# Fitting a nanobody to the strands and loops of an MG10 domain

A binder at this site had to cover greasy side chains, including an exposed phenylalanine, while accommodating nearby lysines and glutamates and satisfying backbone groups that would otherwise bond to water. The target was a bacterial alpha-2-macroglobulin MG10 domain-containing protein from Prevotellaceae, and the binder was a nanobody. All structures and shifts in binding described here came from computation, not experiment.

Target sequence: MRRVIVPAESQGRGKAQAKVGEKVKVTLIITADRDYDFVKIVDKRAACLEPVNQLSGYQWGMECYVSPKDNTTNFYFNRLSKGKHFVEMEYYVDRKGDYQSGSCTAECTYSPEFGGRTEAYKMTVNN

Starting nanobody: QVQLVESGGGLVQAGGSLRLSCAASGATSSIKVMTWFRQAPGKEREFVAAVLVRSGVATYLPSVKGRFTISRDNAKNTVYLQMSSLKPEDTAVYYCGGKKTYHNIDNGPPDYWGQGTQVTVSS

Backbone model:
Amino acid sequence: MRRVIVPAESQGRGKAQAKVGEKVKVTLIITADRDYDFVKIVDKRAACLEPVNQLSGYQWGMECYVSPKDNTTNFYFNRLSKGKHFVEMEYYVDRKGDYQSGSCTAECTYSPEFGGRTEAYKMTVNN
Amino acid sequence: QVQLVESGGGLVQAGGSLRLSCAASGATSSIKVMTWFRQAPGKEREFVAAVLVRSGVATYLPSVKGRFTISRDNAKNTVYLQMSSLKPEDTAVYYCGGKKTYHNIDNGPPDYWGQGTQVTVSS
Repeated sequence: MRRVIVPAESQGRGKAQAKVGEKVKVTLIITADRDYDFVKIVDKRAACLEPVNQLSGYQWGMECYVSPKDNTTNFYFNRLSKGKHFVEMEYYVDRKGDYQSGSCTAECTYSPEFGGRTEAYKMTVNN
Repeated sequence: QVQLVESGGGLVQAGGSLRLSCAASGATSSIKVMTWFRQAPGKEREFVAAVLVRSGVATYLPSVKGRFTISRDNAKNTVYLQMSSLKPEDTAVYYCGGKKTYHNIDNGPPDYWGQGTQVTVSS
């Protein structure tokens, strides 16, 4: 599993710098070696990132339920099929400073051998 | 409807390079992910690379990572596959694909296919 942060309309390079009020996208790349049921992904986002959409809801294009929380964004799959998947979430950058995220983790209750995590990223936010 | 047209294939010596192009036309706003697949004679279709159209985030087949680069030019509605350090094993028909969704991007058919372009790598 990989996590990449880019401006909303960018060329796919990761971002270490941002400005207050900017929208960014966080993209997860997930590879499943077989079909799994009831997969949970927890993205411990940088504290400067505020979800553009604060409401929980099902996202048909990603086939998962997205649940923004105070410090994380959670993604719930009833089924994650074998193969590669993108998961994408949009955020406003809401405060200047230096920030570090937690990891993003994936787990499956009924298949404990399934798992994945990312490294933390760092962001510097300016006015 | 969406039409995808590949170009840039040909014959190249091992160690050489090619750049494939995939021009998209029609109602392309629904396409979220562009992909490249390849199929060699007698083998199953194989995922090569995918790129998110808006953000440019990409993922690759492990055996081509570091040799191939997928990229996009949104002004031209065109996706490229830059292939370098080519090997005879890369010989295949390369297909451009488009998906309307983000899931399962390396399995099954994309929502739209091109006609393919032949790449032949001689030893």

Residues are numbered sequentially along each chain, without an antibody numbering scheme. Each trial altered the reference, meaning the best design so far, and was compared with it.

## CDR2 and CDR3 across the target's strands

The first trial, L52Y in CDR2, ranked far worse and was dropped. Leu52 had rested against the target's Thr27 and Phe86, whereas the tyrosine variant yielded no reliable complex. A long, rigid ring may not have fitted that space.

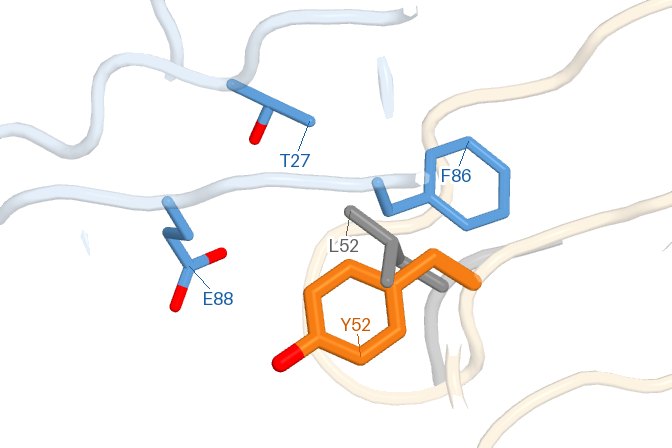
L52Y is shown near target Thr27, Phe86 and Glu88, with the old side chain gray, the new one orange and target residues blue. Each close-up shows one of several predicted models, with close polar atoms joined by dashes; some don't hold up in repeat predictions, and the text doesn't count them.

D106P, in CDR3, was predicted to be severely damaging. Asp106 had lain against target Gly83 and Lys84 and hydrogen-bonded to the Lys84 backbone. With proline, the nanobody could not be placed confidently. Proline restricts the backbone and lacks both an amide hydrogen and a polar side chain, any of which could have mattered.

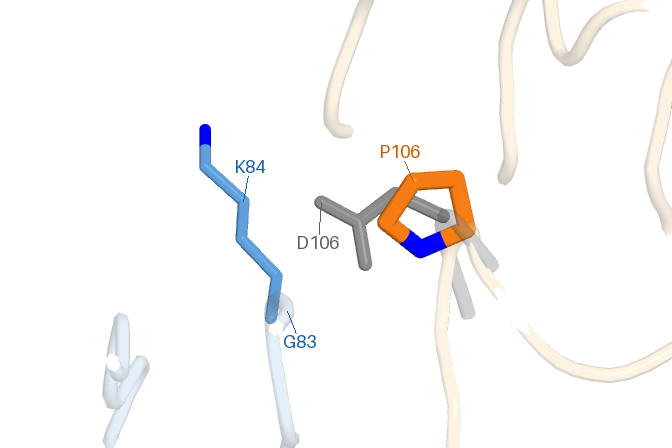
D106P is shown beside target Gly83 and Lys84.

The pair S55N/N107G underperformed in silico. In CDR2, Ser55 had only grazed the target, while Asn55 touched its Val6 and hydrogen-bonded to Thr27 and Glu88. In CDR3, glycine gave up the bond from Asn107 to the backbone of target Lys82. The new bonds did not rescue the pair, though neither change could be blamed alone.

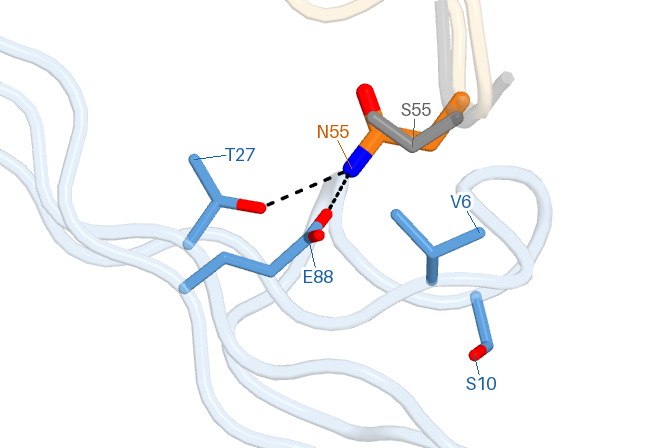
S55N is shown with target Val6, Ser10, Thr27 and Glu88.

Predicted affinity decreased with V33M/R54F. Met33, in CDR1, touched target Phe86 as valine had. Phe54 removed a positive charge near target Lys25 and lay against Lys25, Glu88 and Glu90. However, binder Phe47, Leu52 and Ala58 lost contacts with target Lys84, Thr27 and Arg2, respectively, suggesting that local gains came with a less favorable pose.

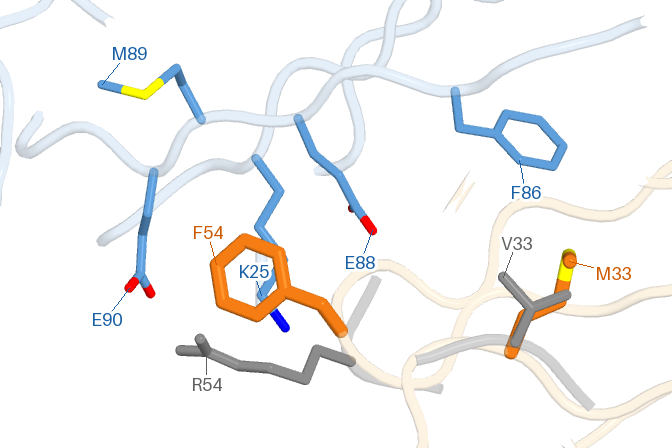
V33M/R54F is shown with target Lys25, Phe86, Glu88 and Glu90, the old binder overlaid on the new pose.

T59Y ranked far below the reference, which was still the starting design. Thr59 in CDR2 had hydrogen-bonded to target Lys84 while touching Phe86. Tyrosine gave no dependable pose, perhaps because its hydroxyl sits on a much larger frame.

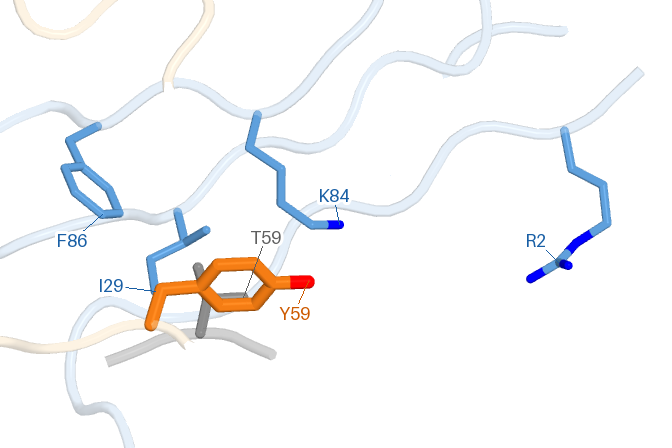
T59Y is shown among target Arg2, Ile29, Lys84 and Phe86.

## CDR2 beside Lys25 and Thr27

S55T outperformed the starting design in silico and became the reference. Where serine had merely brushed target Val6, Thr27 and Glu88, threonine settled against Lys25. Its extra methyl group plausibly added packing against the lysine's hydrocarbon stem at little cost in space.

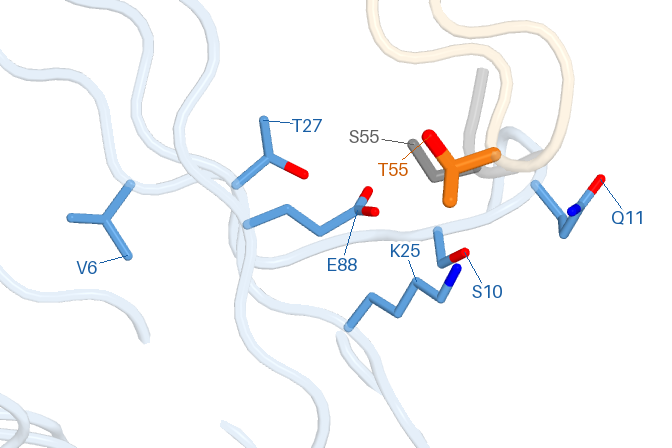
S55T is shown with target Val6, Lys25, Thr27 and Glu88.

With V57N, predicted affinity fell sharply. Val57 had packed against target Thr27, and no credible complex emerged for its replacement. Asparagine is similar in size, but its amide probably paid for leaving water without finding suitable partners.

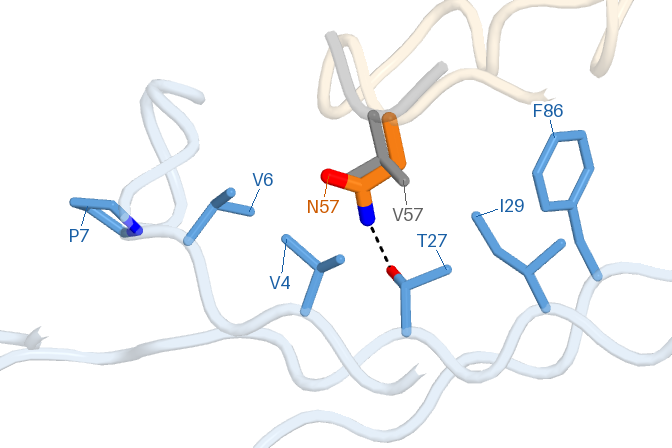
V57N is shown near target Val6, Thr27 and Ile29.

R54W ranked worse and was discarded. It removed the like-charge pairing of Arg54 with target Lys25, but tryptophan hardly reached that lysine, and binder Ala50 lost contact with target Phe86. Trading the charge for a large ring apparently offered little in return.

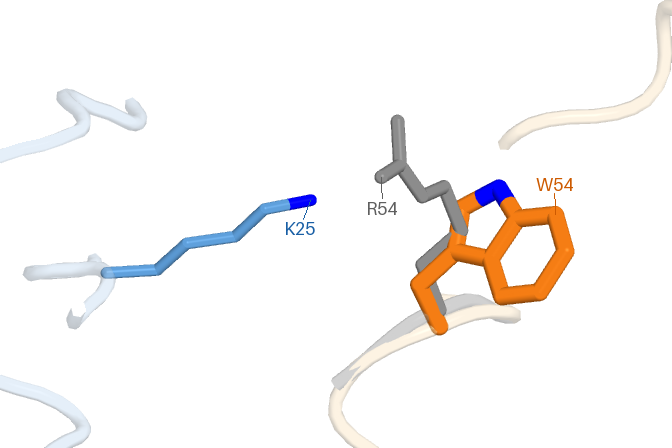
R54W is shown beside target Lys25.

## The two sides of Glu88

Y102F, in CDR3, was predicted to be tolerated, with no clear gain, so the reference stood. Phenylalanine kept the backbone hydrogen bonds to target Gly61 and Phe86 and the packing against Met62 and Phe86. It touched Glu88 but could not hydrogen-bond to it as tyrosine had, suggesting that the hydroxyl was dispensable.

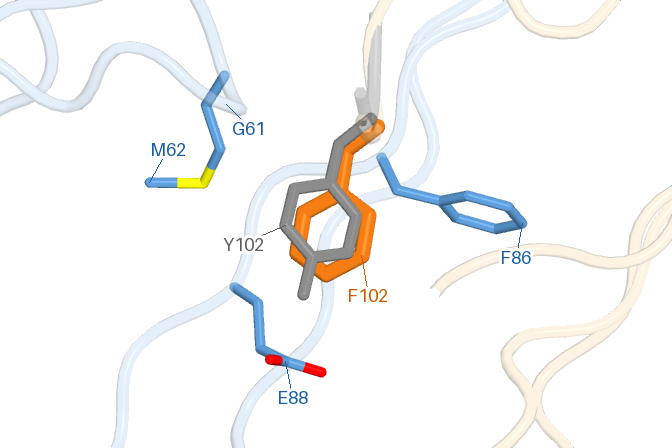
Y102F is shown with target Gly61, Met62, Phe86 and Glu88.

R54K/N107Q was predicted to be advantageous, and both changes were carried forward. Lys54 remained a positive charge near target Lys25. Gln107 exchanged asparagine's bond to the target Lys82 backbone for packing along Lys82 and Gly83, while binder Leu52 lost touch with target Thr27. These contacts did not clearly explain the gain or show which change supplied it.

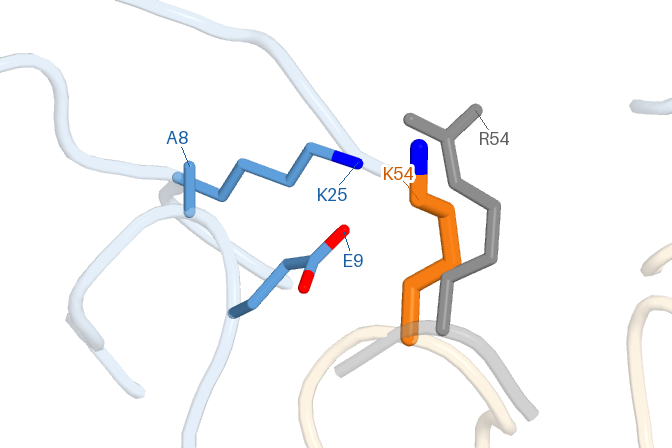
R54K is shown near target Ala8, Glu9 and Lys25.

K54R/T55N underperformed the new reference in silico. Arg54 formed a salt bridge with target Glu88, and Asn55 again hydrogen-bonded to Thr27 and Glu88. Lost were the packing of Thr55 against target Lys25 and the backbone bonds it had made, in this reference, to Ser10 and Gly12. Both trials containing Asn55 had fared poorly, although neither isolated it.

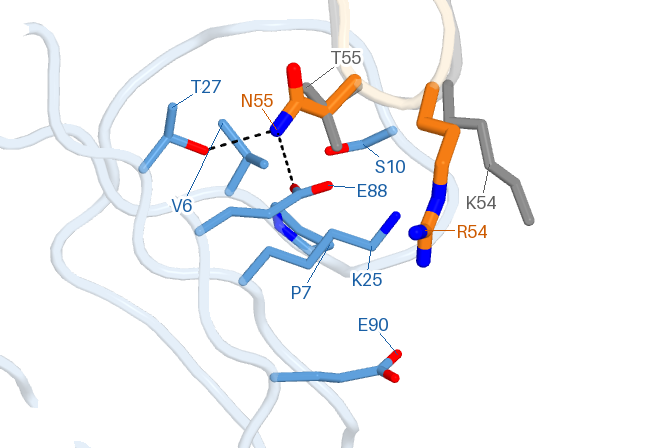
K54R/T55N is shown with target Ser10, Lys25, Thr27 and Glu88.

T55H also lowered predicted affinity, so threonine stayed. Histidine touched and hydrogen-bonded to target Ala8 and Lys25, but gave up the contacts with Val6, Ser10 and Gly12. Binder Thr101 also left target Gly61, as it had in both Asn55 variants. Larger residues here may have shifted the whole nanobody slightly.

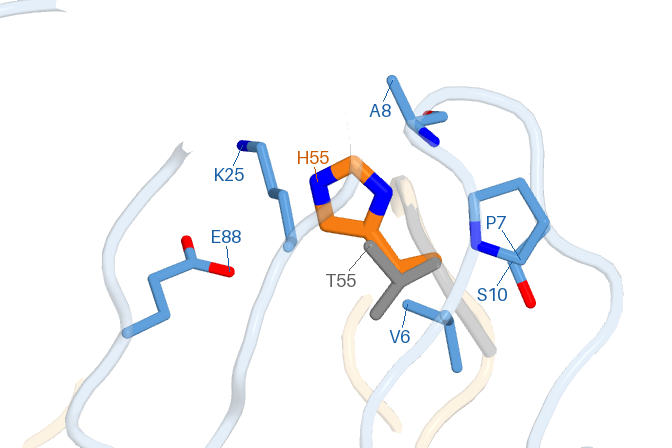
T55H is shown with target Val6, Ala8, Ser10 and Lys25.

## From the Gly61 loop to the Gln11 loop

Y102L ranked better and was adopted. Leucine preserved the backbone bonds to target Gly61 and Phe86 and the packing on Met62, Phe86 and Glu88, losing the hydrogen bond to Glu88. Neighboring binder His103 gained a backbone bond to Gly61. Since phenylalanine had been neutral, the benefit probably came from leucine's smaller, more adaptable shape and not simply from removing the hydroxyl.

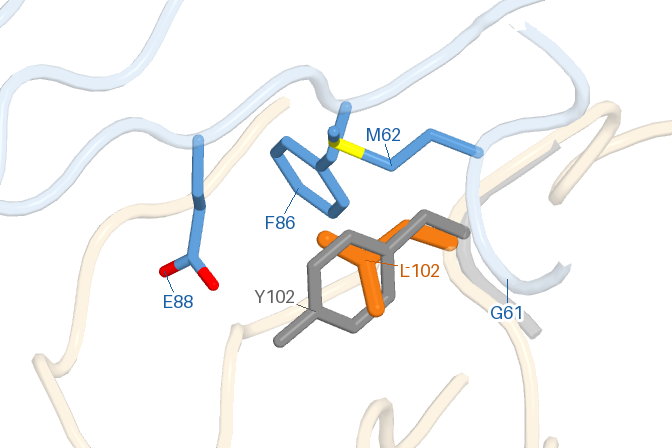
Y102L is shown with target Gly61, Met62, Phe86 and Glu88.

I105V left predicted affinity essentially unchanged and was not kept. Like isoleucine, valine paired its backbone with target Lys84 and packed against Lys84 and Phe86. A few neighboring hydrogen bonds came or went, but either branched hydrophobic residue seemed adequate.

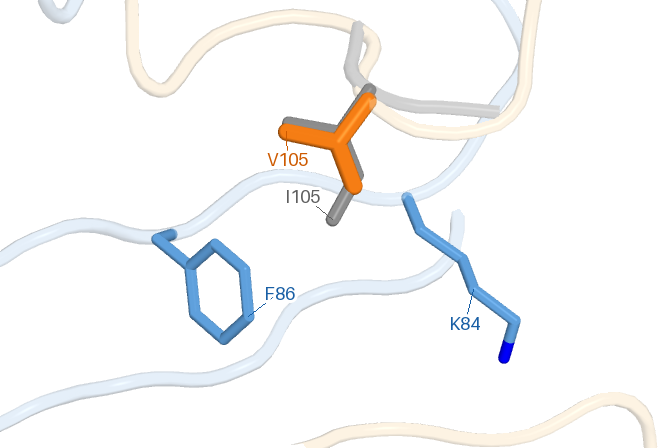
I105V is shown against target Lys84 and Phe86.

Predicted affinity increased with H103Y, which entered the reference. Histidine had touched target Met62 and Glu63 and hydrogen-bonded to Glu63. Tyrosine lost that bond but retained the packing and the backbone link to Gly61. It also reached target Phe77, Leu80, Ser81 and His85, hydrogen-bonding to Ser81 and the Arg79 backbone. The longer side chain appeared to fill a recess that offered both nonpolar walls and polar partners.

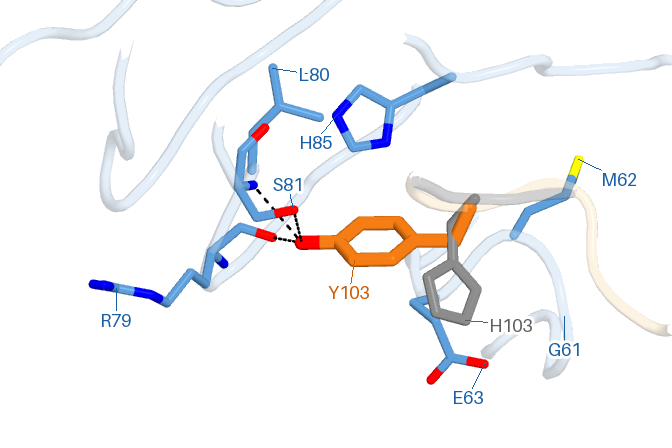
H103Y is shown with target Met62, Glu63, Arg79, Leu80, Ser81 and His85.

N104S ranked about level with the reference, and asparagine stayed. Serine lost the hydrogen bond to target Ser81 and the packing on His85, but bonded to the Lys82 backbone. The binder's backbone bonds to target Lys84 and His85 survived, which may explain the tolerance.

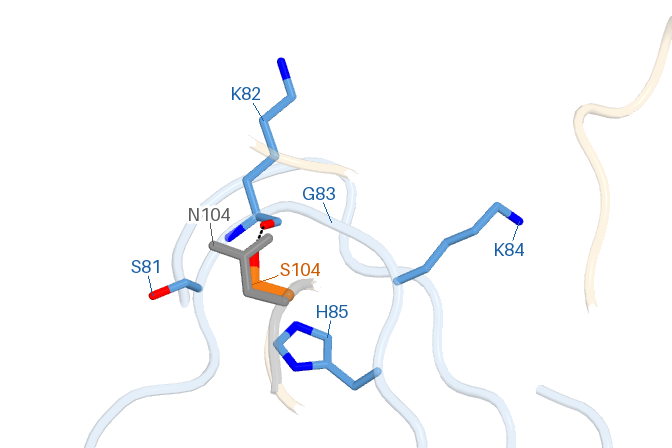
N104S is shown with target Ser81, Lys82, Lys84 and His85.

Back in CDR2, G56L was predicted to be neutral and was not retained. Glycine had scarcely reached target Gln11, while leucine lay against Ser10 and Gln11. Covering this polar loop with a hydrophobic side chain apparently earned little.

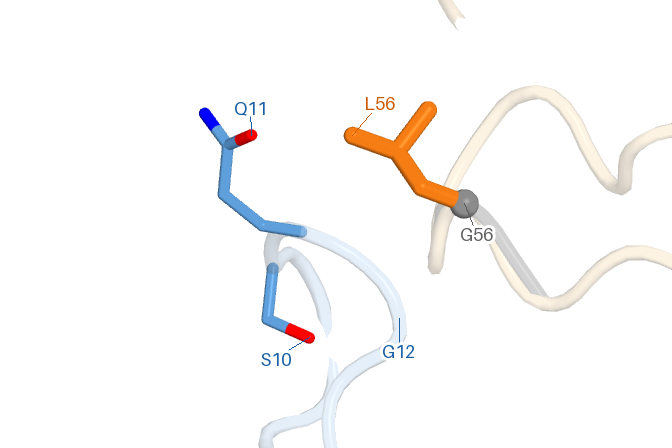
G56L is shown beside target Ser10, Gln11 and Gly12.

## The whole interface

The best design carried R54K/S55T/Y102L/H103Y/N107Q. It ranked far better than the start, and its interface was predicted with confidence.

Final nanobody: QVQLVESGGGLVQAGGSLRLSCAASGATSSIKVMTWFRQAPGKEREFVAAVLVKTGVATYLPSVKGRFTISRDNAKNTVYLQMSSLKPEDTAVYYCGGKKTLYNIDQGPPDYWGQGTQVTVSS

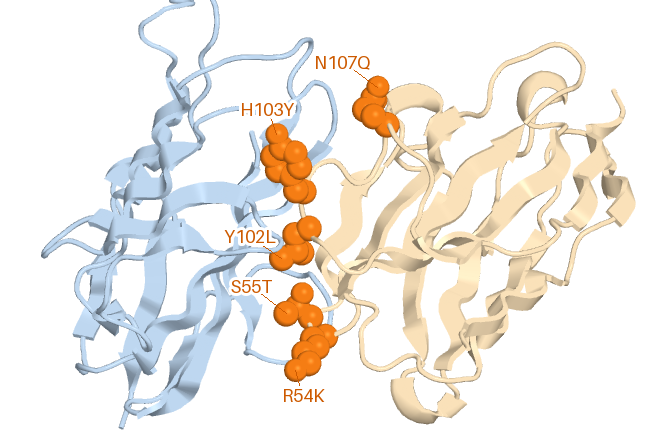
The final complex is shown with the target pale blue, the binder pale orange and side chains differing from the start as orange spheres.

The predictions favored a binder that surrounded target Phe86 with nonpolar groups while CDR3 hydrogen-bonded, backbone to backbone, with Gly61, Lys84 and Phe86. Within CDR3, they preferred leucine at 102 and tyrosine at 103, the latter reaching toward target Phe77, Leu80 and Ser81. A small polar residue at 104 and a branched hydrophobic one at 105 sufficed, with aspartate at 106 beside target Lys84. In CDR2, they favored compact side chains: Leu52, Val57 and Thr59 over the target's strands, and Thr55 against its Lys25. Lys54 and Gln107 were supported only as a pair.

The predictions argued most strongly against tyrosine at binder positions 52 and 59, asparagine at 57 and proline at 106. Designs with aromatic rings at 54 or residues larger than threonine at 55 also ranked worse. Extra hydrogen bonds or a salt bridge to target Glu88 were no guarantee of higher predicted affinity, which tended to reward a close fit that preserved the backbone pairing.